Mutations in a nanobody designed against a NifU domain protein

The target is the NIF system FeS cluster assembly NifU C-terminal domain-containing protein from the Parcubacteria group.

Target sequence: MSSAIESALQEIRPYIAQHLGDIEFVKFEGGTVYVRMLGTCTHCPLSQLTLKAGVEALLKERVEGVENVEAI

Starting nanobody, numbered sequentially along its chain: QVQLVETGGGLVQPGGSLRLSCAASGFIDGILLMGWARQVPGKGLEWVSYIYSNGGTYYQDSVKGRFTISRDNAKSTVYLQMNSLKPEDTAVYYCATLRIDYEEPSLDESWGQGTQVTVSS

In silico complex, binder last:
């Protein structure tokens, strides 16, 4: 399912860029999408909240089986 | 911009209950989720619970079974029913929304002013 997640991430990047810069898909395990933040705002508290809730919401709309998102 | 108004915080004994309310107004098109984060003393800001526009819910592990989030679509209002409150739940609770703006594009955050919940005997 990683290609579906990567395609969905490509779709949503414009909406999240000002908070997260860019993100890279790492792996999918047990309903959790693991990502790495590549942008300049990797330590912003707001970016972590946006990652958890916003990226989750957008991926859940696009990819069945996604339950949550974590940064590593 | 979305404007958020929280109500319902206060002082309560351990084991007690509170119900938080958050009303959204202004530019509310495209809201993906609404919910609650809290600032616990000695910890950072953390999500407590949120409800997606499609009705799905998220709960932090420490509140599952005790807190219930619900939504009144007609009023653009979400509620957090907090039961079996513990001293560890003491925090400032902030209502928040995430809204998608298809035109910018952007993912826009809005936060309320916060309401204090204190659980102490």
């Amino acid at each position: 399912m990683s290609s579906a997640i990567e395609s969905a991430l490509q779709e949503i990047r414009p909406y999240i860029a000002q908070h997260l810069g860019d993100i890279e898909f790492v792996k999918f395990e047990g309903g959790t999408v693991y990502v790495r933040m590549l942008g300049t705002c990797t330590h912003c508290p707001l970016s972590q909240l946006t990652l958890k809730a916003g990226v989750e919401a957008l991926l859940k709309e696009r990819v069945e089986g996604v339950e949550n998102v974590e940064a590593i | 911009q979305v404007q958020l108004v929280e109500t319902g915080g206060g002082l309560v004994q351990p084991g007690g209950s509170l119900r938080l309310s958050c009303a959204a107004s202004g530019f509310i098109d495209g809201i993906l989720l609404m919910g609650w984060a809290r600032q616990v003393p000695g910890k950072g800001l953390e999500w407590v619970s949120y409800i997606y526009s499609n009705g799905g819910t998220y709960y932090q592990d420490s509140v599952k079974g005790r807190f219930t989030i619900s939504r009144d679509n007609a009023k653009s209002t979400v509620y957090l029913q907090m039961n079996s409150l513990k001293p560890e739940d003491t925090a400032v609770y902030y209502c928040a929304t995430l809204r998608i703006d298809y035109e910018e594009p952007s993912l826009d955050e809005s936060w309320g002013q916060g309401t204090q919940v204190t659980v102490s005997s």

All structures and binding effects described here are computed predictions, and none comes from an experiment.

What happens when the binder's CDR3 loop receives both I100->Y and S106->L?

Prediction: The calculation disfavors this mutant. In the starting design, binder I100 rests against target Y15, while binder S106 only grazes target Y15 and Q18. With both side chains enlarged, the binder has no reliable placement, and neither mutation can be blamed alone. The starting design remains the current lead.

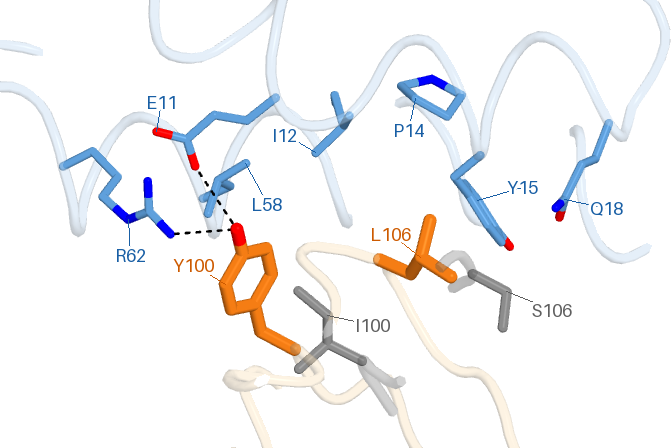
I100->Y and S106->L near target P14, Y15, Q18 and L58, with old side chains in gray, new ones in orange and target residues in blue. Each close-up shows one of several predicted models, with close polar atoms joined by dashes; the text goes by what most predictions agree on, which may be fewer bonds.

How does I100->S fare on its own?

Prediction: Predicted affinity falls, and the current lead stays. Isoleucine offers a nonpolar surface to the ring of target Y15, which a small, polar serine probably cannot match. This is an inference, since the mutant yields no dependable complex to inspect.

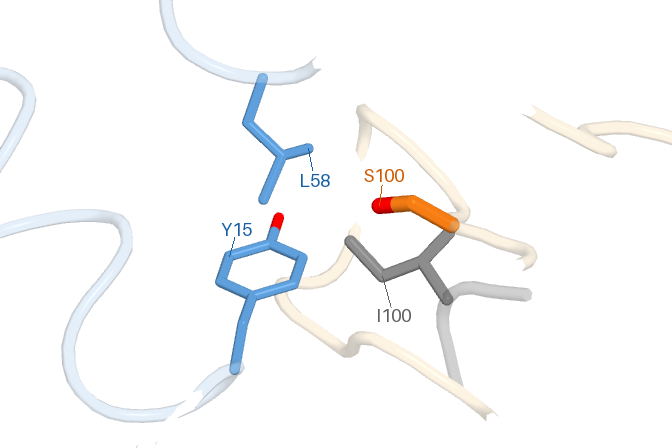
I100->S beside target Y15 and L58.

What follows from combining Y52->T in CDR2 with Y102->Q in CDR3?

Prediction: Predicted binding is about unchanged. Binder Y52 hydrogen-bonds to target E56 and lies against A57 and K60, whereas threonine only brushes A57. Glutamine keeps little of binder Y102's contact with target Y15, and binder L107 loses its contact with target G54. The contacts do not explain why these losses cost so little. Neither mutation is kept.

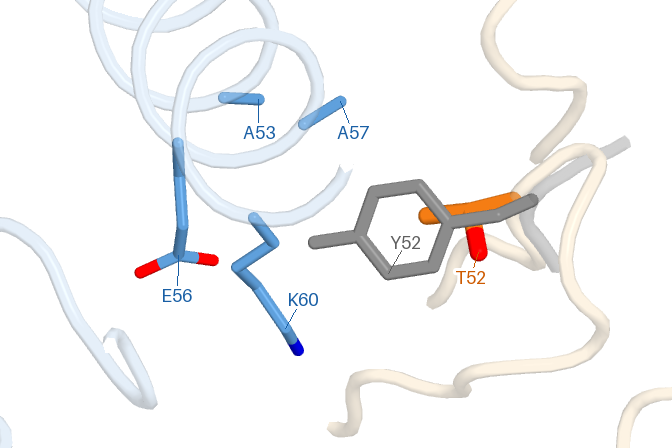
Y52->T with target E56, A57 and K60.

What does E109->M do in CDR3?

Prediction: It is predicted to boost binding. The glutamate touches target L46 and T50 and hydrogen-bonds to T50, while methionine keeps only the packing against T50. A plausible reason for the gain is that this largely nonpolar stretch of helix suits an uncharged side chain, because partly burying a carboxylate can cost more than its hydrogen bond returns. This mutant becomes the current lead.

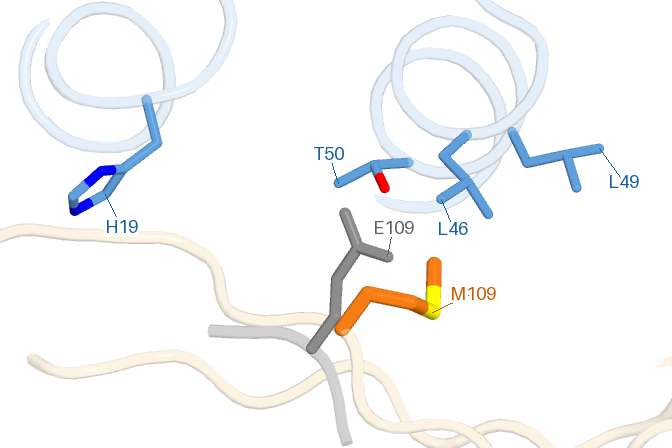
E109->M among target H19, L46, L49 and T50.

How does the binder respond to P105->R, also in CDR3?

Prediction: Computed affinity holds about level. Arginine lies against target P14 and Y15 as proline does, presumably using the nonpolar part of its side chain. Elsewhere, binder Y102 gains packing and a hydrogen bond with target E61, while binder L107 loses its backbone hydrogen bond to target Y15 and its contact with target L58. These shifts may offset one another, and the current lead keeps proline.

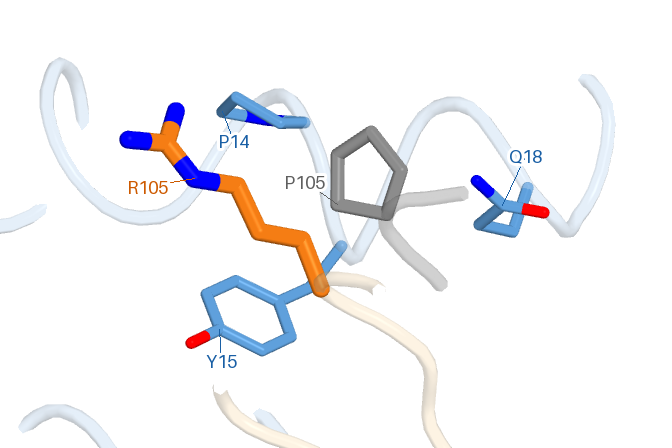
P105->R next to target P14, Y15 and Q18.

And what about P105->G at the same position?

Prediction: The result is a predicted loss, so proline stays. No trustworthy binding pose emerges. Proline and arginine both supply a side chain to cover target P14 and Y15, whereas glycine has none and also loosens the backbone. Either effect could account for the difference.

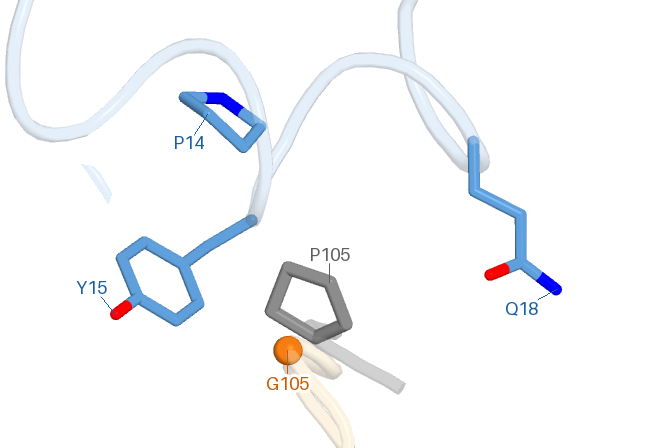
P105->G with target P14, Y15 and Q18.

What is the effect of L32->R in CDR1?

Prediction: Predicted affinity rises. Leucine's nonpolar contact with target L58 gives way to a salt bridge between arginine and target E61, which suggests that a long, positive side chain suits this acidic end of the helix. Other changes may contribute: binder Y50 gains a hydrogen bond to target K52 and packing against E56, and binder Y102 gains a hydrogen bond to target E61. In exchange, binder L33 leaves target A53, and binder L107 loses both its backbone bond to target Y15 and its contact with L58. R32 joins M109 in the current lead.

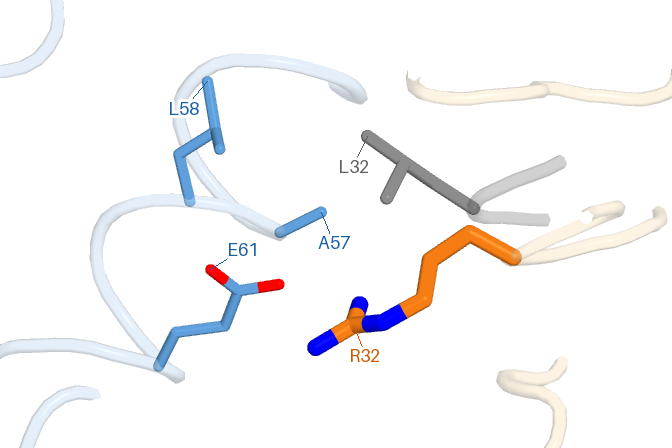
L32->R near target A57, L58 and E61.

What comes of making E104->K and L107->F together in CDR3?

Prediction: The pair is favored by the calculation. Binder L107 sits against target Y15 and G54, with a backbone hydrogen bond to H19. Phenylalanine lacks that bond but reaches across target Y15, T50, L51, G54, V55 and L58, apparently filling a hydrophobic pocket between helices. Binder E104 only skims target Q18, and lysine makes no lasting contact. Binder Y102 also shifts its packing from target Y15 to L58. The contacts point toward phenylalanine, but neither mutation is tested alone, and the charge reversal could matter too. Both enter the current lead.

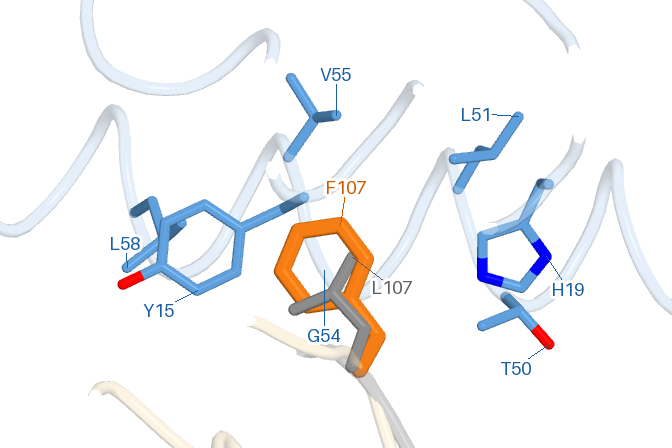
L107->F among target Y15, T50, L51, G54, V55 and L58.

How does Y52->F in the binder's CDR2 compare with the current lead?

Prediction: It brings a large predicted loss and is not kept. Phenylalanine still lies against target E56, A57 and K60 but has no hydroxyl to hydrogen-bond with E56. Binder I100 and F107 also lose target L58, while F107 gains target I12 and binder L33 regains target A53. A ring covering the carboxylate without bonding to it may be costly. That would fit the earlier tolerance of the smaller threonine, although that mutant has a different background and a second mutation.

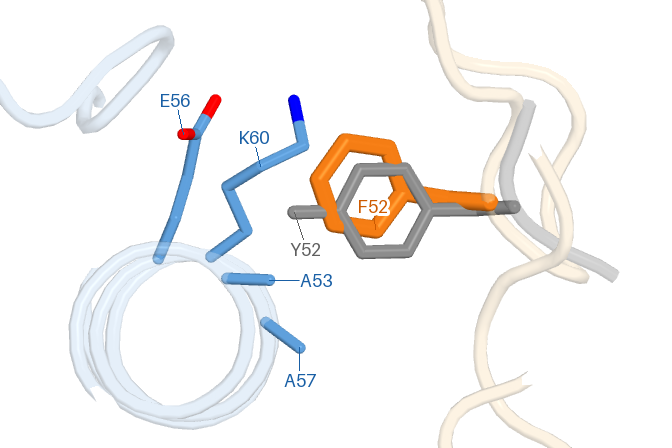
Y52->F beside target E56, A57 and K60.

What does the calculation make of L98->T, near the start of CDR3?

Prediction: Predicted affinity falls sharply, and leucine is retained. Binder L98 rests on target A53, whose small side chain leaves room for a sizeable nonpolar partner. The shorter, more polar threonine probably covers it poorly, though the mutant cannot be positioned with confidence.

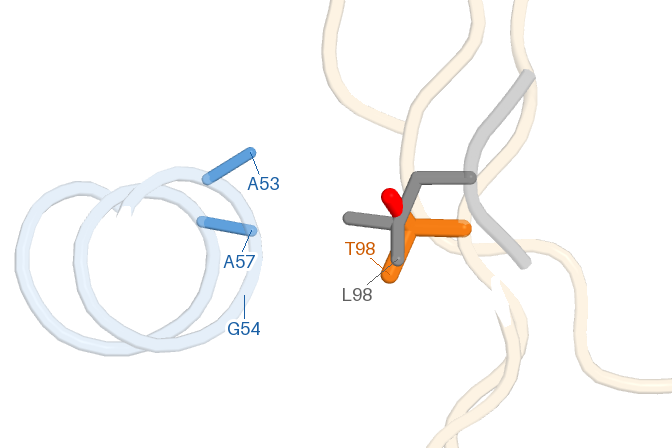
L98->T facing target A53, G54 and A57.

What if R32->W in CDR1 is paired with L98->I in CDR3?

Prediction: This mutant is strongly disfavored by the calculation. Tryptophan lies against target A57 and E61 but cannot form arginine's salt bridge. Isoleucine keeps the contact with target A53 and adds T50, while binder Y50 gains target A53 and binder Y102 loses target L58. The missing charge pair, isoleucine's branching close to the backbone, or both may outweigh the added packing. The current lead stands.

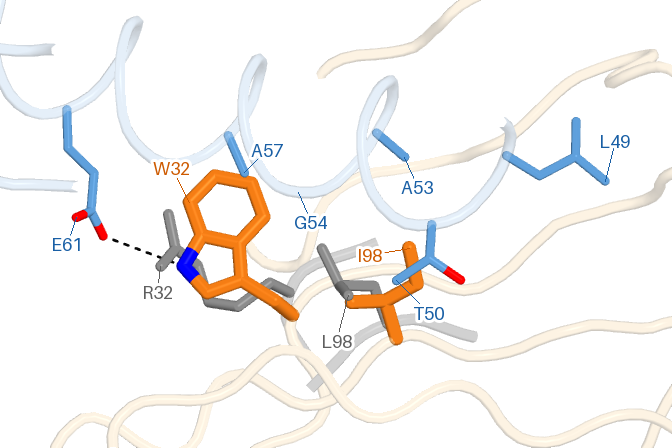
R32->W and L98->I with target T50, A53, A57 and E61.

How do the CDR3 mutations L98->V and P105->S perform together?

Prediction: They are predicted to diminish binding greatly, and neither is carried forward. Valine shortens the side chain that meets target A53, and serine replaces the rigid ring that meets target P14 and Y15. Both could weaken nonpolar packing, but the modelled complex is too uncertain to show this, and their effects cannot be separated.

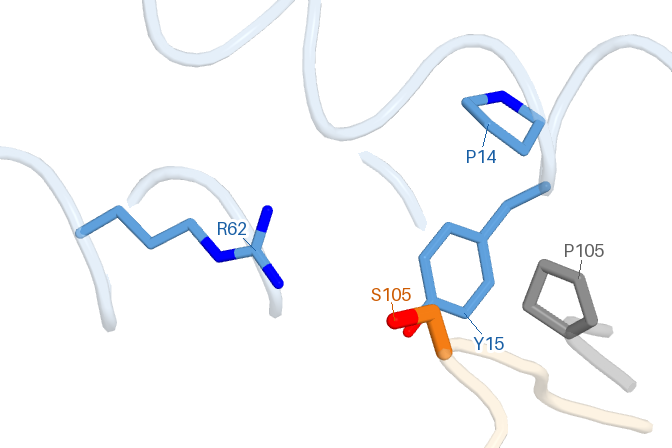
P105->S, laid onto the earlier design's pose, near target P14, Y15 and R62.

What happens with Y58->E in the binder's CDR2?

Prediction: Computed affinity drops steeply, so tyrosine stays. Binder Y58 lies along target K52. Glutamate could in principle pair with that lysine, yet the mutant finds no convincing pose. The contact may depend on a broad ring against the lysine's hydrocarbon stem, and nearby acidic target residues may repel a new negative charge.

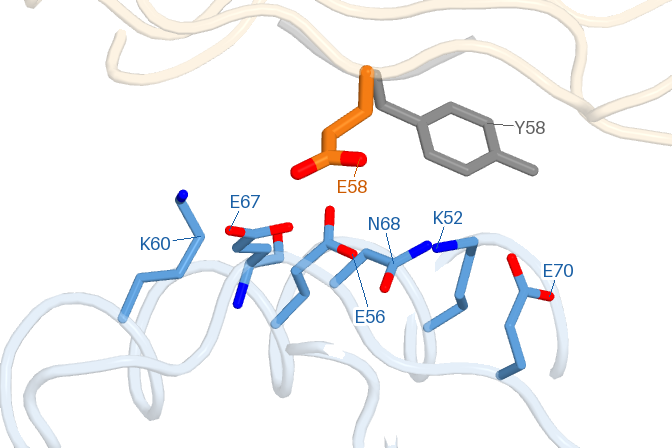
Y58->E, superimposed on the earlier design's pose, with target K52, E56, E67 and E70.

What results from Y50->R in CDR2 together with L98->V in CDR3?

Prediction: A large predicted loss results. Binder Y50 hydrogen-bonds to target K52 and E56 and presses against E56, whereas arginine makes only a salt bridge to E56. Valine scarcely reaches target A53 and G54, where leucine sits against A53. Binder Y58 loses target K52 and binder Y102 loses target L58, although binder L33 and M109 pick up target A53 and L49, respectively. A hydroxyl may serve neighboring opposite charges better than arginine does, and valine may be too short. Neither mutation is isolated, and both are set aside.

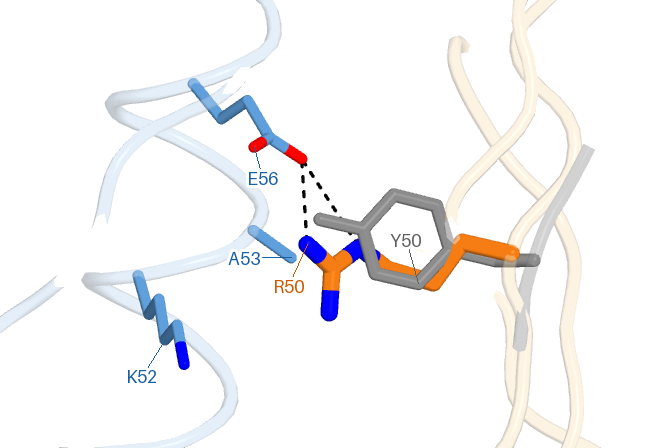
Y50->R beside target K52, A53 and E56.

How does F107->W in CDR3 turn out?

Prediction: The calculation heavily disfavors it, and phenylalanine remains. Tryptophan touches every target residue that phenylalanine does, adds target I12 and I16, and hydrogen-bonds to target H19, while binder P105 loses target P14. These contacts do not readily explain so large a loss. The bigger ring may crowd the pocket and displace the loop, so more contact need not mean a better fit.

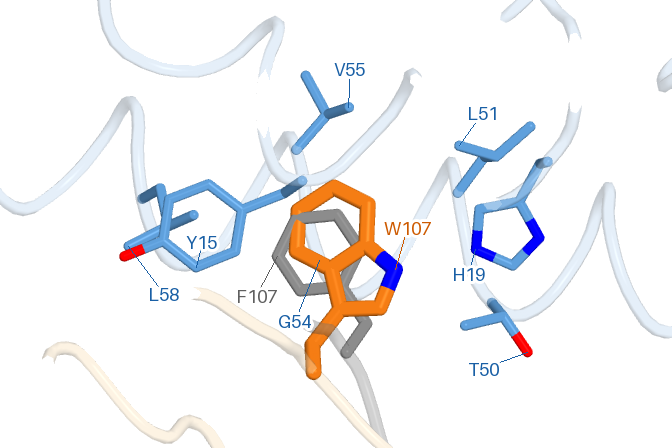
F107->W among target Y15, H19, L51, V55 and L58.

And how does F107->Q turn out?

Prediction: Predicted affinity falls a long way, leaving the current lead in place. Phenylalanine's partners include target Y15, L51, V55 and L58, a nonpolar setting that probably offers little to a polar amide. No reliable pose is available to confirm this.

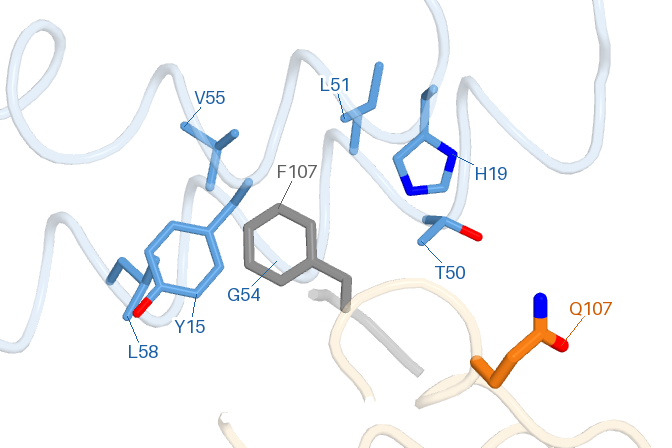
F107->Q, placed on the earlier design's pose, with target Y15, L51, V55 and L58.

What is the effect of Y50->W with Y52->W in the binder's CDR2?

Prediction: The pair is predicted to diminish binding severely and is not adopted. Both tyrosines hydrogen-bond to target E56, and binder Y50 also bonds to target K52. Tryptophans remove those hydroxyls and add bulk side by side, which may disrupt the arrangement. The mutant's placement is uncertain, as is each mutation's share of the loss.

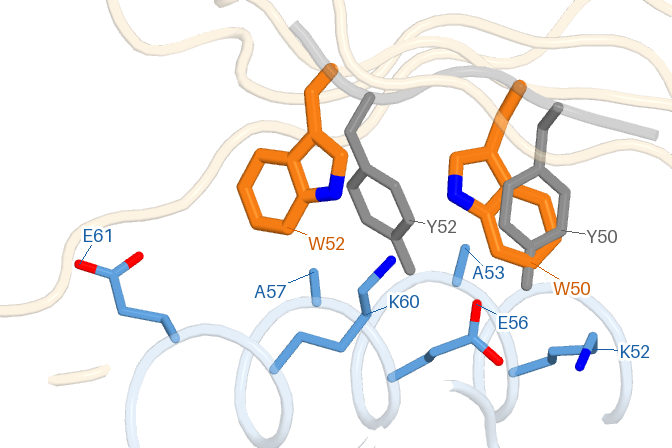
Y50->W and Y52->W near target K52, E56, A57 and K60.

What does Y52->K do in the binder?

Prediction: The predicted loss is large, and tyrosine is kept. Lysine could complement target E56, but no credible complex emerges. It gives up the ring that rests on target E56, A57 and K60, and it may bring a positive charge too close to target K60.

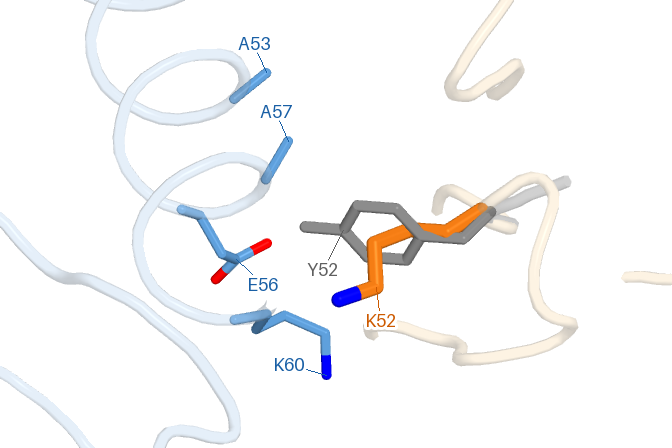
Y52->K, overlaid on the earlier design's pose, beside target E56, A57 and K60.

The best design overall carries L32->R, E104->K, L107->F and E109->M. The calculation favors it by a wide margin over the starting nanobody, and its interface is predicted with moderate confidence.

Final sequence: QVQLVETGGGLVQPGGSLRLSCAASGFIDGIRLMGWARQVPGKGLEWVSYIYSNGGTYYQDSVKGRFTISRDNAKSTVYLQMNSLKPEDTAVYYCATLRIDYEKPSFDMSWGQGTQVTVSS

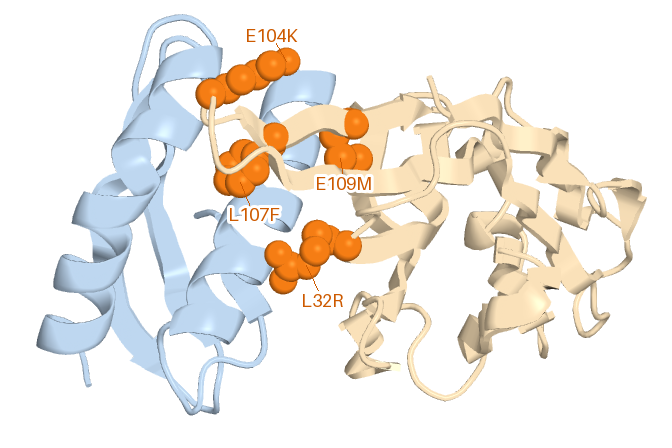
The whole final complex, with the target in pale blue, the binder in pale orange and the side chains that differ from the start as orange spheres.

Against this target, the predictions favor a nonpolar CDR3 surface of well-matched size. Binder position 107 does best with phenylalanine, introduced alongside K104, in the pocket lined by target Y15, L51, V55 and L58. Around it, binder L98 covers target A53, binder I100 meets target Y15 and L58, and an uncharged methionine at binder 109 meets target T50. Binder 105 accepts proline or arginine against target P14 and Y15. The binder's framework residues L45, W47 and W111 gather around target L49, though no mutant tests them.

Along the target's charged stretch, the predictions favor specific polar partners: arginine at binder 32 for target E61, tyrosines at binder 50 and 52 for hydrogen bonds to target E56, and tyrosine at binder 58 against target K52. They disfavor small polar residues at binder 98 and 100, glycine at 105, tryptophan or glutamine at 107, and phenylalanine at 52. They also disfavor every mutant tried that trades a CDR2 tyrosine for a charged residue, even where the target offers an opposite charge nearby.